# Fitting a nanobody to nuclear transport factor 2

How can one binder satisfy greasy, polar and charged groups that lie side by side? This site on vertebrate nuclear transport factor 2 combines a helix bearing both hydrophobic and polar side chains, a strand with a tryptophan, and a loop with an aspartate.

Target sequence: MGDKPIWEQIGSSFIQHYYQLFDNDRTQLGAIYIDASCLTWEGQQFQGKAAIVEKLSSLPFQKIQHSITAQDHQPTPDSCIISMVADEDPIMGFHQMFLLKNINDAWVCTNDMFRLALHNFG

Starting nanobody sequence: QVQLQESGGGLVQPGGSLRLSCAASGTTYNPLYMGWYRQAPGKERELVASIFDSGGTEYAESVEGRFTISRDNVKNTLYLQMNSLKPEDTAMYYCRDRFTGSWGQGTQVTVSS

Co-folded model of the target and the binder:
Amino acid sequence: MGDKPIWEQIGSSFIQHYYQLFDNDRTQLGAIYIDASCLTWEGQQFQGKAAIVEKLSSLPFQKIQHSITAQDHQPTPDSCIISMVADEDPIMGFHQMFLLKNINDAWVCTNDMFRLALHNFG
Amino acid sequence: QVQLQESGGGLVQPGGSLRLSCAASGTTYNPLYMGWYRQAPGKERELVASIFDSGGTEYAESVEGRFTISRDNVKNTLYLQMNSLKPEDTAMYYCRDRFTGSWGQGTQVTVSS
């Protein structure tokens, strides 16, 4: 087995970190965002960590166990990481994309976009 | 928030060894991307080694071959084994969660003849 590039290791570990928080205690997600962060959730925008955490904490998800079926990671020319996640569950699938930036030698999420995969809605 | 507590620092002779520990608490999850940093007198804080929960590691050139980072995911504890210590390794050593940016309070390592 070959070693993964560092941006893939950072991205995949961030994805695991994110969903551990999301599934177990969404109120702790504030630590991964900054005041400049933006979340788009099903087309609605939330600006800043306080608004983002409030939105995520209020989600009415019943015990949704995230089952990530695919991930893609890319380094950007300005040394960020784009990480994209797919859960292709035919009923509760989703796509999510994160932009990760190194600030003060820690990785934070500055942009976050989430969409449900609407298999039977349209 | 994750809370980090370092231990294991002390005074040691050149060529000696120390093992630092960092206990992580205050969360329901294991930190996934951790690092040891150090700050020598008059210098900026620098990364010494990092480790993913999967075991992948990186080292600063100045410590490669002498220091070994490791973790115990059951105890939620990070370690730094420091061998062949030199006076230039004298510094305050900190552990850090590289996703939340949380720092420990530090543990002093002094290498002196």

Every structure and change in binding here is a computer prediction, not an observation. Residues are numbered sequentially along each chain, without an antibody numbering scheme. All swaps are in the nanobody, and each mutant is compared with its template, the best design so far.

## CDR3 and CDR1 against the helix, loop and strand

Q: What does Phe99Val/Gly101Val do in CDR3?

A: The mutant ranks far worse. Phe99 lies against the target's Ser13, Phe14, His17 and Trp107, while Gly101 grazes its Ala106. With both valines, no reliable binding arrangement emerges. Lost aromatic packing is a plausible cause, though crowding at 101 could contribute.

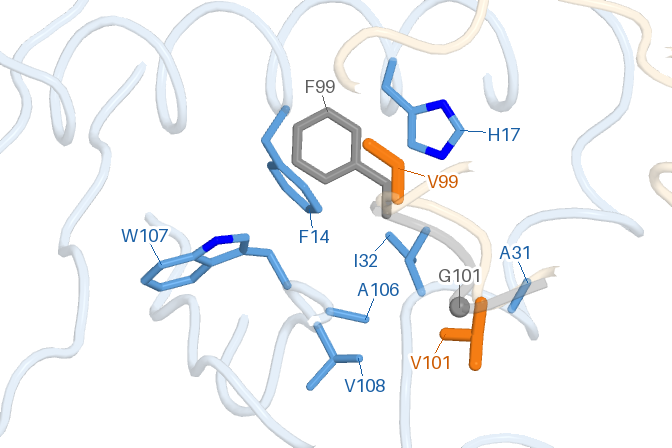
Phe99Val/Gly101Val laid onto the template's pose, with old side chains gray, new ones orange, and target residues, including Phe14, His17 and Trp107, blue. These views use one predicted model apiece and draw its polar contacts as dashes; only those that persist from model to model count as bonds in the text.

Q: How does Leu32Ile/Phe99Tyr, spanning CDR1 and CDR3, fare?

A: Predicted binding is weaker. Ile32 retains contact with the target's Gln16 and His17 and adds Ser13. Tyr99 keeps the ring's packing and hydrogen-bonds to the target backbone at Ile10 and Phe14. These gains do not explain the decline, though burying a hydroxyl may cost more than its bonds repay.

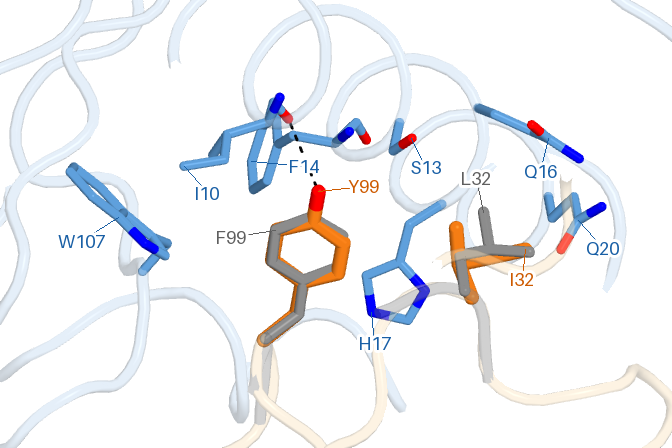
Leu32Ile/Phe99Tyr near target Ile10, Phe14, Gln16 and His17.

Q: What follows from Arg98Asn in CDR3?

A: Computed binding goes down sharply. Arg98 forms a salt bridge with target Asp105 and a backbone-to-backbone hydrogen bond with target Trp107. Asparagine is shorter and neutral, and the mutant cannot be placed with confidence, suggesting that the charge pair anchors the loop.

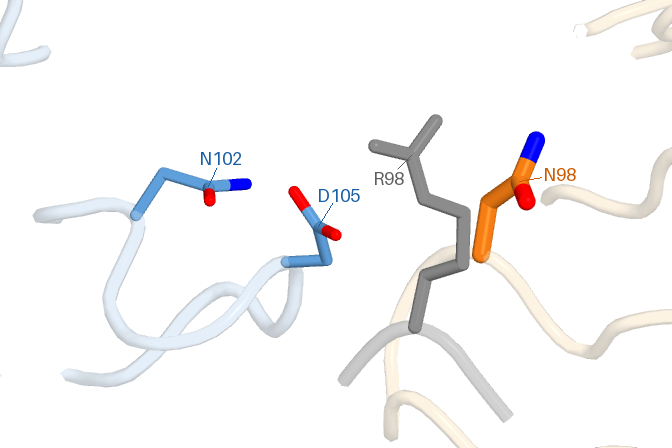
Arg98Asn beside target Asn102 and Asp105.

Q: And Tyr33Leu in CDR1?

A: It is predicted to bind far worse. Tyrosine rests on the target's Ile10 and Trp107, whereas leucine only brushes Trp107, probably because it lacks the ring's reach and flat face. Binder Asp53 gains packing and a hydrogen bond with target Ser13, but that does not compensate.

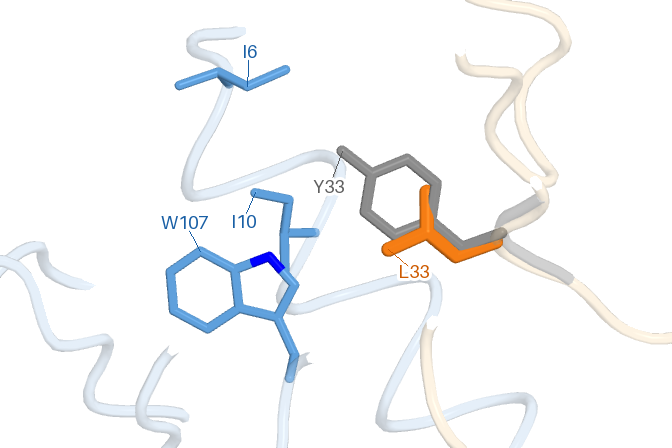
Tyr33Leu near target Ile6, Ile10 and Trp107.

## CDR1 and CDR2 beside polar side chains

Q: What happens with Thr28Arg in CDR1?

A: Predicted binding is about the same. Threonine hardly meets target Asn24, and arginine puts its positive charge near target Lys63. Any repulsion seems to matter little, perhaps because both side chains are flexible.

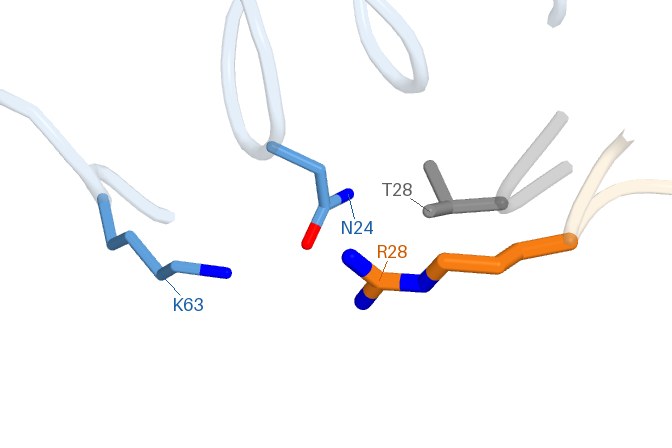
Thr28Arg with target Asn24 and Lys63.

Q: What does adding a methyl group to CDR2 through Gly56Ala do?

A: The ranking is essentially unchanged. Both residues only skim target Gln9, so the methyl appears to be tolerated without adding anything. The starting design remains the template.

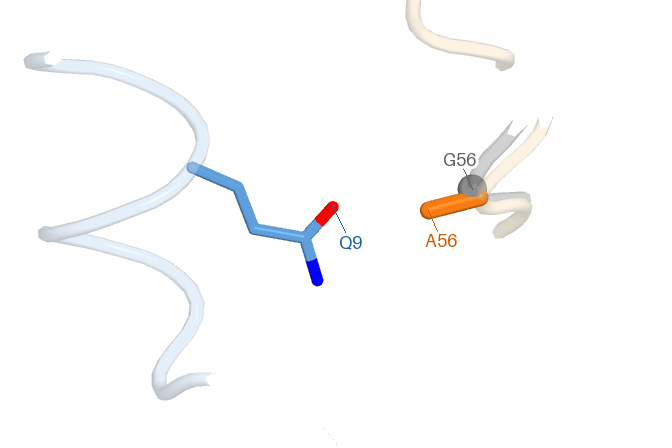
Gly56Ala beside target Gln9.

## Around the target's aspartate loop

Q: How does Thr27Ser/Arg98Met compare?

A: The predicted effect is strongly negative. Thr27 in CDR1 has no lasting target contact, so suspicion falls on methionine, which is long but cannot form arginine's salt bridge with target Asp105. The modelled complex becomes uncertain.

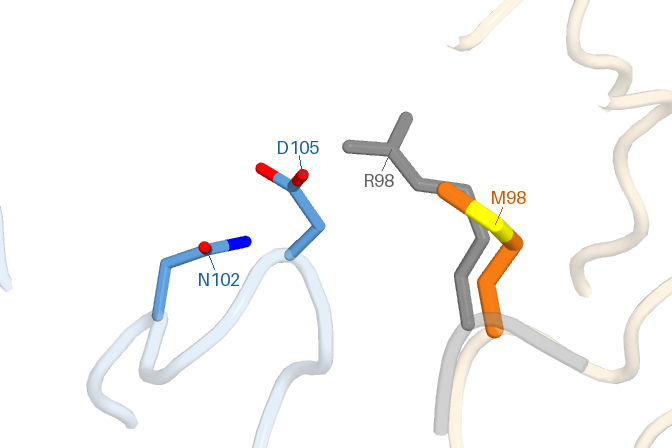
Arg98Met near target Asn102 and Asp105.

Q: What about Arg98Gly alone?

A: This mutant ranks far worse, with no dependable pose. Glycine could in principle keep the backbone bond to target Trp107, but it removes the charge and may loosen CDR3.

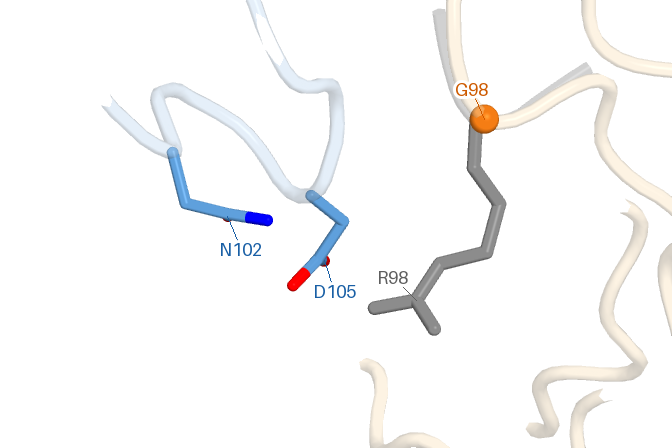
Arg98Gly with target Asn102 and Asp105.

## Along the helix and across to the strand

Q: What comes of Phe52Leu/Thr100Ser, in CDR2 and CDR3?

A: It is predicted to bind better and becomes the template. Leu52 keeps phenylalanine's contacts with target Ile6, Gln9 and Ile10 but leaves Ser13, which now hydrogen-bonds to binder Asp53. Binder Ser54 and the Gly56 backbone gain hydrogen bonds to target Gln9, while Ser100 gives up threonine's contact with target Ala31. The smaller leucine may let CDR2 settle against the helix, but neither swap is tested alone.

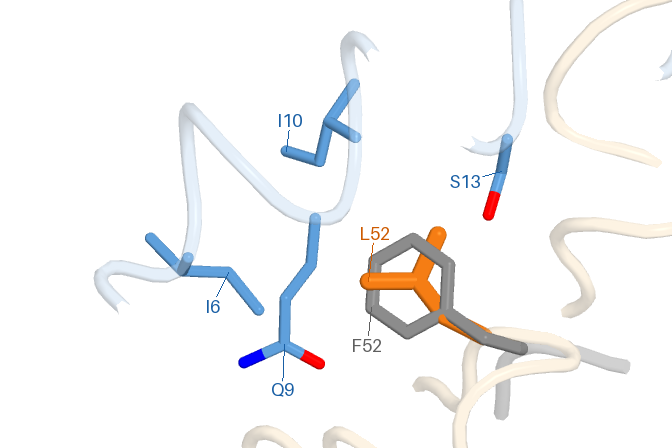
Phe52Leu against target Ile6, Gln9, Ile10 and Ser13.

Q: On this template, what does Tyr33Leu/Arg98Met do?

A: Computed binding drops steeply. The swaps remove both the ring that covers target Ile10 and Trp107 and the charge that pairs with target Asp105. No convincing pose remains, so the new CDR2 bonds apparently cannot substitute.

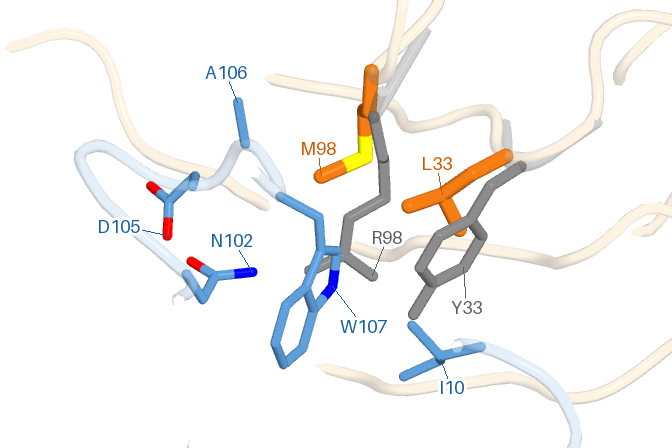
Tyr33Leu/Arg98Met near target Ile10, Asp105 and Trp107.

Q: Where does Arg96Leu/Phe99Asn in CDR3 land?

A: It ranks far worse, and its placement is unresolved. Leucine's side chain cannot reproduce Arg96's hydrogen bonds to the target backbone at Asn104 and Asp105. Asparagine lacks Phe99's broad surface for target Phe14, His17 and Trp107. Either loss could be responsible.

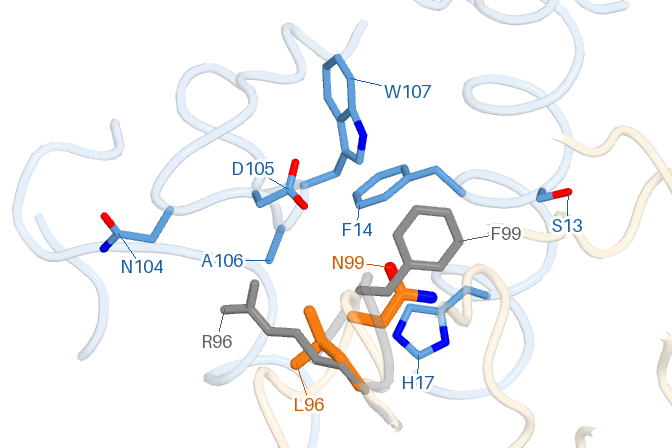
Arg96Leu/Phe99Asn laid onto the template's pose, near target Phe14, Asn104, Asp105 and Trp107.

Q: What is the effect of Tyr29Ile/Leu32Ile in CDR1?

A: Predicted binding is much weaker. Tyr29 lies on target His17 and Leu21, whereas Ile29 meets Gln20 and Leu21; position 32 keeps its partners. Binder Thr27 and Asp53 gain hydrogen bonds to target Gln28 and Gln16 respectively, and Gly56 loses its bond to target Gln9. Removing the ring from His17 may matter, although Leu32Ile has now appeared in two weaker mutants.

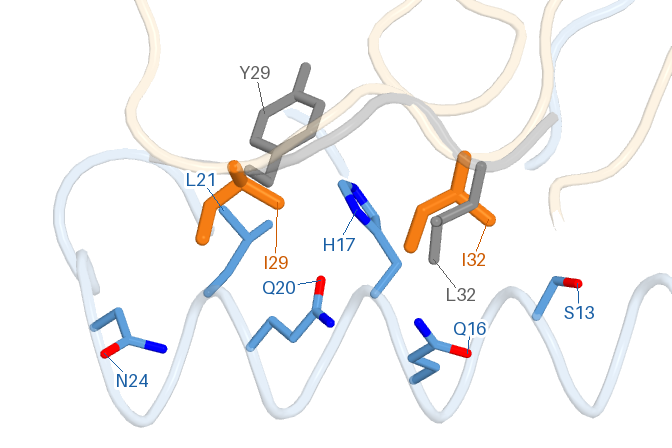
Tyr29Ile/Leu32Ile along target Gln16, His17, Gln20 and Leu21.

## CDR2 and the start of the helix

Q: How does Leu52Val/Ser54Thr perform?

A: The predicted effect is negative. Thr54 preserves serine's hydrogen bond to target Gln9. Val52 also touches Gln9 but loses target Ile6 and Ile10, suggesting that valine is too short for this hydrophobic patch.

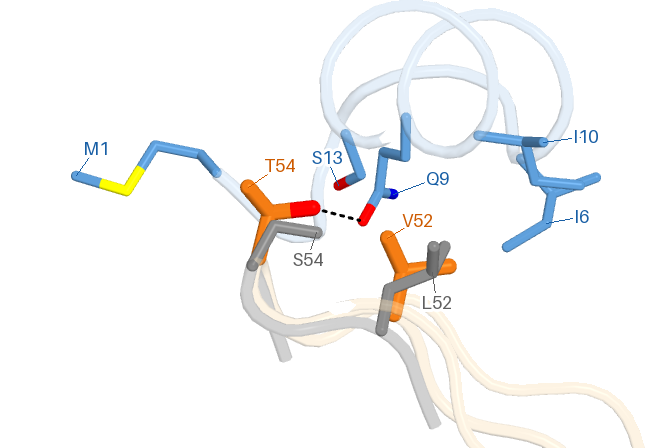
Leu52Val/Ser54Thr near target Ile6, Gln9 and Ile10.

Q: What happens with Leu52Phe/Phe99His?

A: The mutant is predicted to bind far worse. Phe52 again touches target Ser13, and the hydrogen bonds from binder Asp53, Ser54 and Gly56 disappear. His99 bonds to target Ser13 and the backbone of Phe14 and Trp107, but no longer packs against Trp107. A displaced CDR2 and a polar ring in greasy surroundings could both contribute.

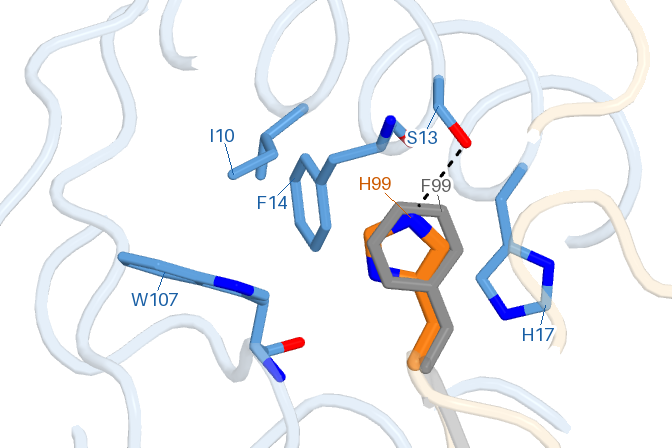
Phe99His among target Ser13, Phe14, His17 and Trp107.

Q: And Tyr33Phe/Ser54Asn?

A: Computed binding goes down. Phe33 still covers target Ile10 and Trp107, but Asn54 merely grazes target Gln9, where serine made a hydrogen bond. Gly56's bond to Gln9 also goes, as does the bond from framework Tyr37 to the backbone of target Asp105. These polar losses may explain the result, but cannot be assigned to one swap.

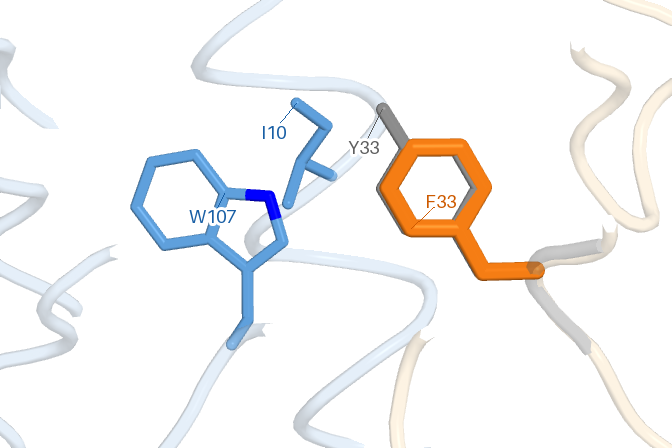
Tyr33Phe beside target Ile10 and Trp107.

Q: What does Leu52Ser/Gly56Ala do?

A: It ranks far worse and yields no trustworthy complex. In the template, Leu52 contacts target Ile6, Gln9 and Ile10, and the Gly56 backbone bonds to Gln9. Since Gly56Ala is neutral in the starting design, small, polar Ser52 is the likelier cause.

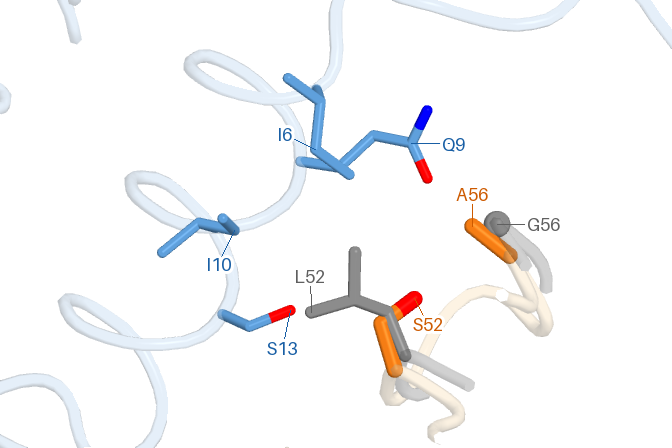
Leu52Ser/Gly56Ala with target Ile6, Gln9, Ile10 and Ser13.

Q: How does Gly56Thr fare?

A: Predicted binding is stronger, and the swap is carried forward. Thr56 hydrogen-bonds to target Gln9, as glycine's backbone did, while binder Arg96 loses its bond to the backbone of target Asp105. The contacts alone do not explain the gain; threonine's hydroxyl or a stiffer loop may help.

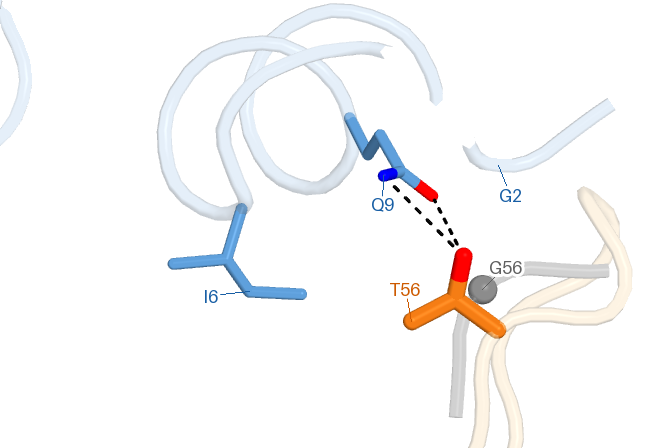
Gly56Thr near target Gly2, Ile6 and Gln9.

## The whole interface

The best design carries Phe52Leu/Gly56Thr/Thr100Ser. It ranks far better than the start, and its interface is predicted with confidence.

Final sequence: QVQLQESGGGLVQPGGSLRLSCAASGTTYNPLYMGWYRQAPGKERELVASILDSGTTEYAESVEGRFTISRDNVKNTLYLQMNSLKPEDTAMYYCRDRFSGSWGQGTQVTVSS

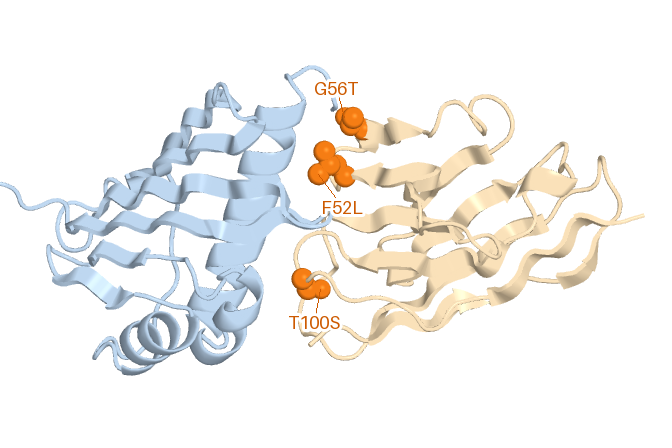
The final complex, with the target pale blue, the binder pale orange and side chains that differ from the start as orange spheres.

The predictions favor aromatic packing flanked by polar anchors. Binder Phe99 sits among target Ile10, Phe14, His17 and Trp107, and Tyr33 covers Ile10 and Trp107, while binder Tyr29 and Leu32 extend the contact around target His17. At the target's loop, Asp105 pairs with positively charged binder Arg98, supported by nearby hydrogen bonds from binder Tyr37 and Arg96.

In CDR2, the favored combination is a medium-sized hydrophobe, Leu52, with small polar neighbors: Asp53 for target Ser13, and Ser54 and Thr56 for target Gln9. The predictions argue against removing the charge at 98, losing the ring at 33, shrinking 52 below leucine, or making 99 smaller or more polar, even when that adds hydrogen bonds.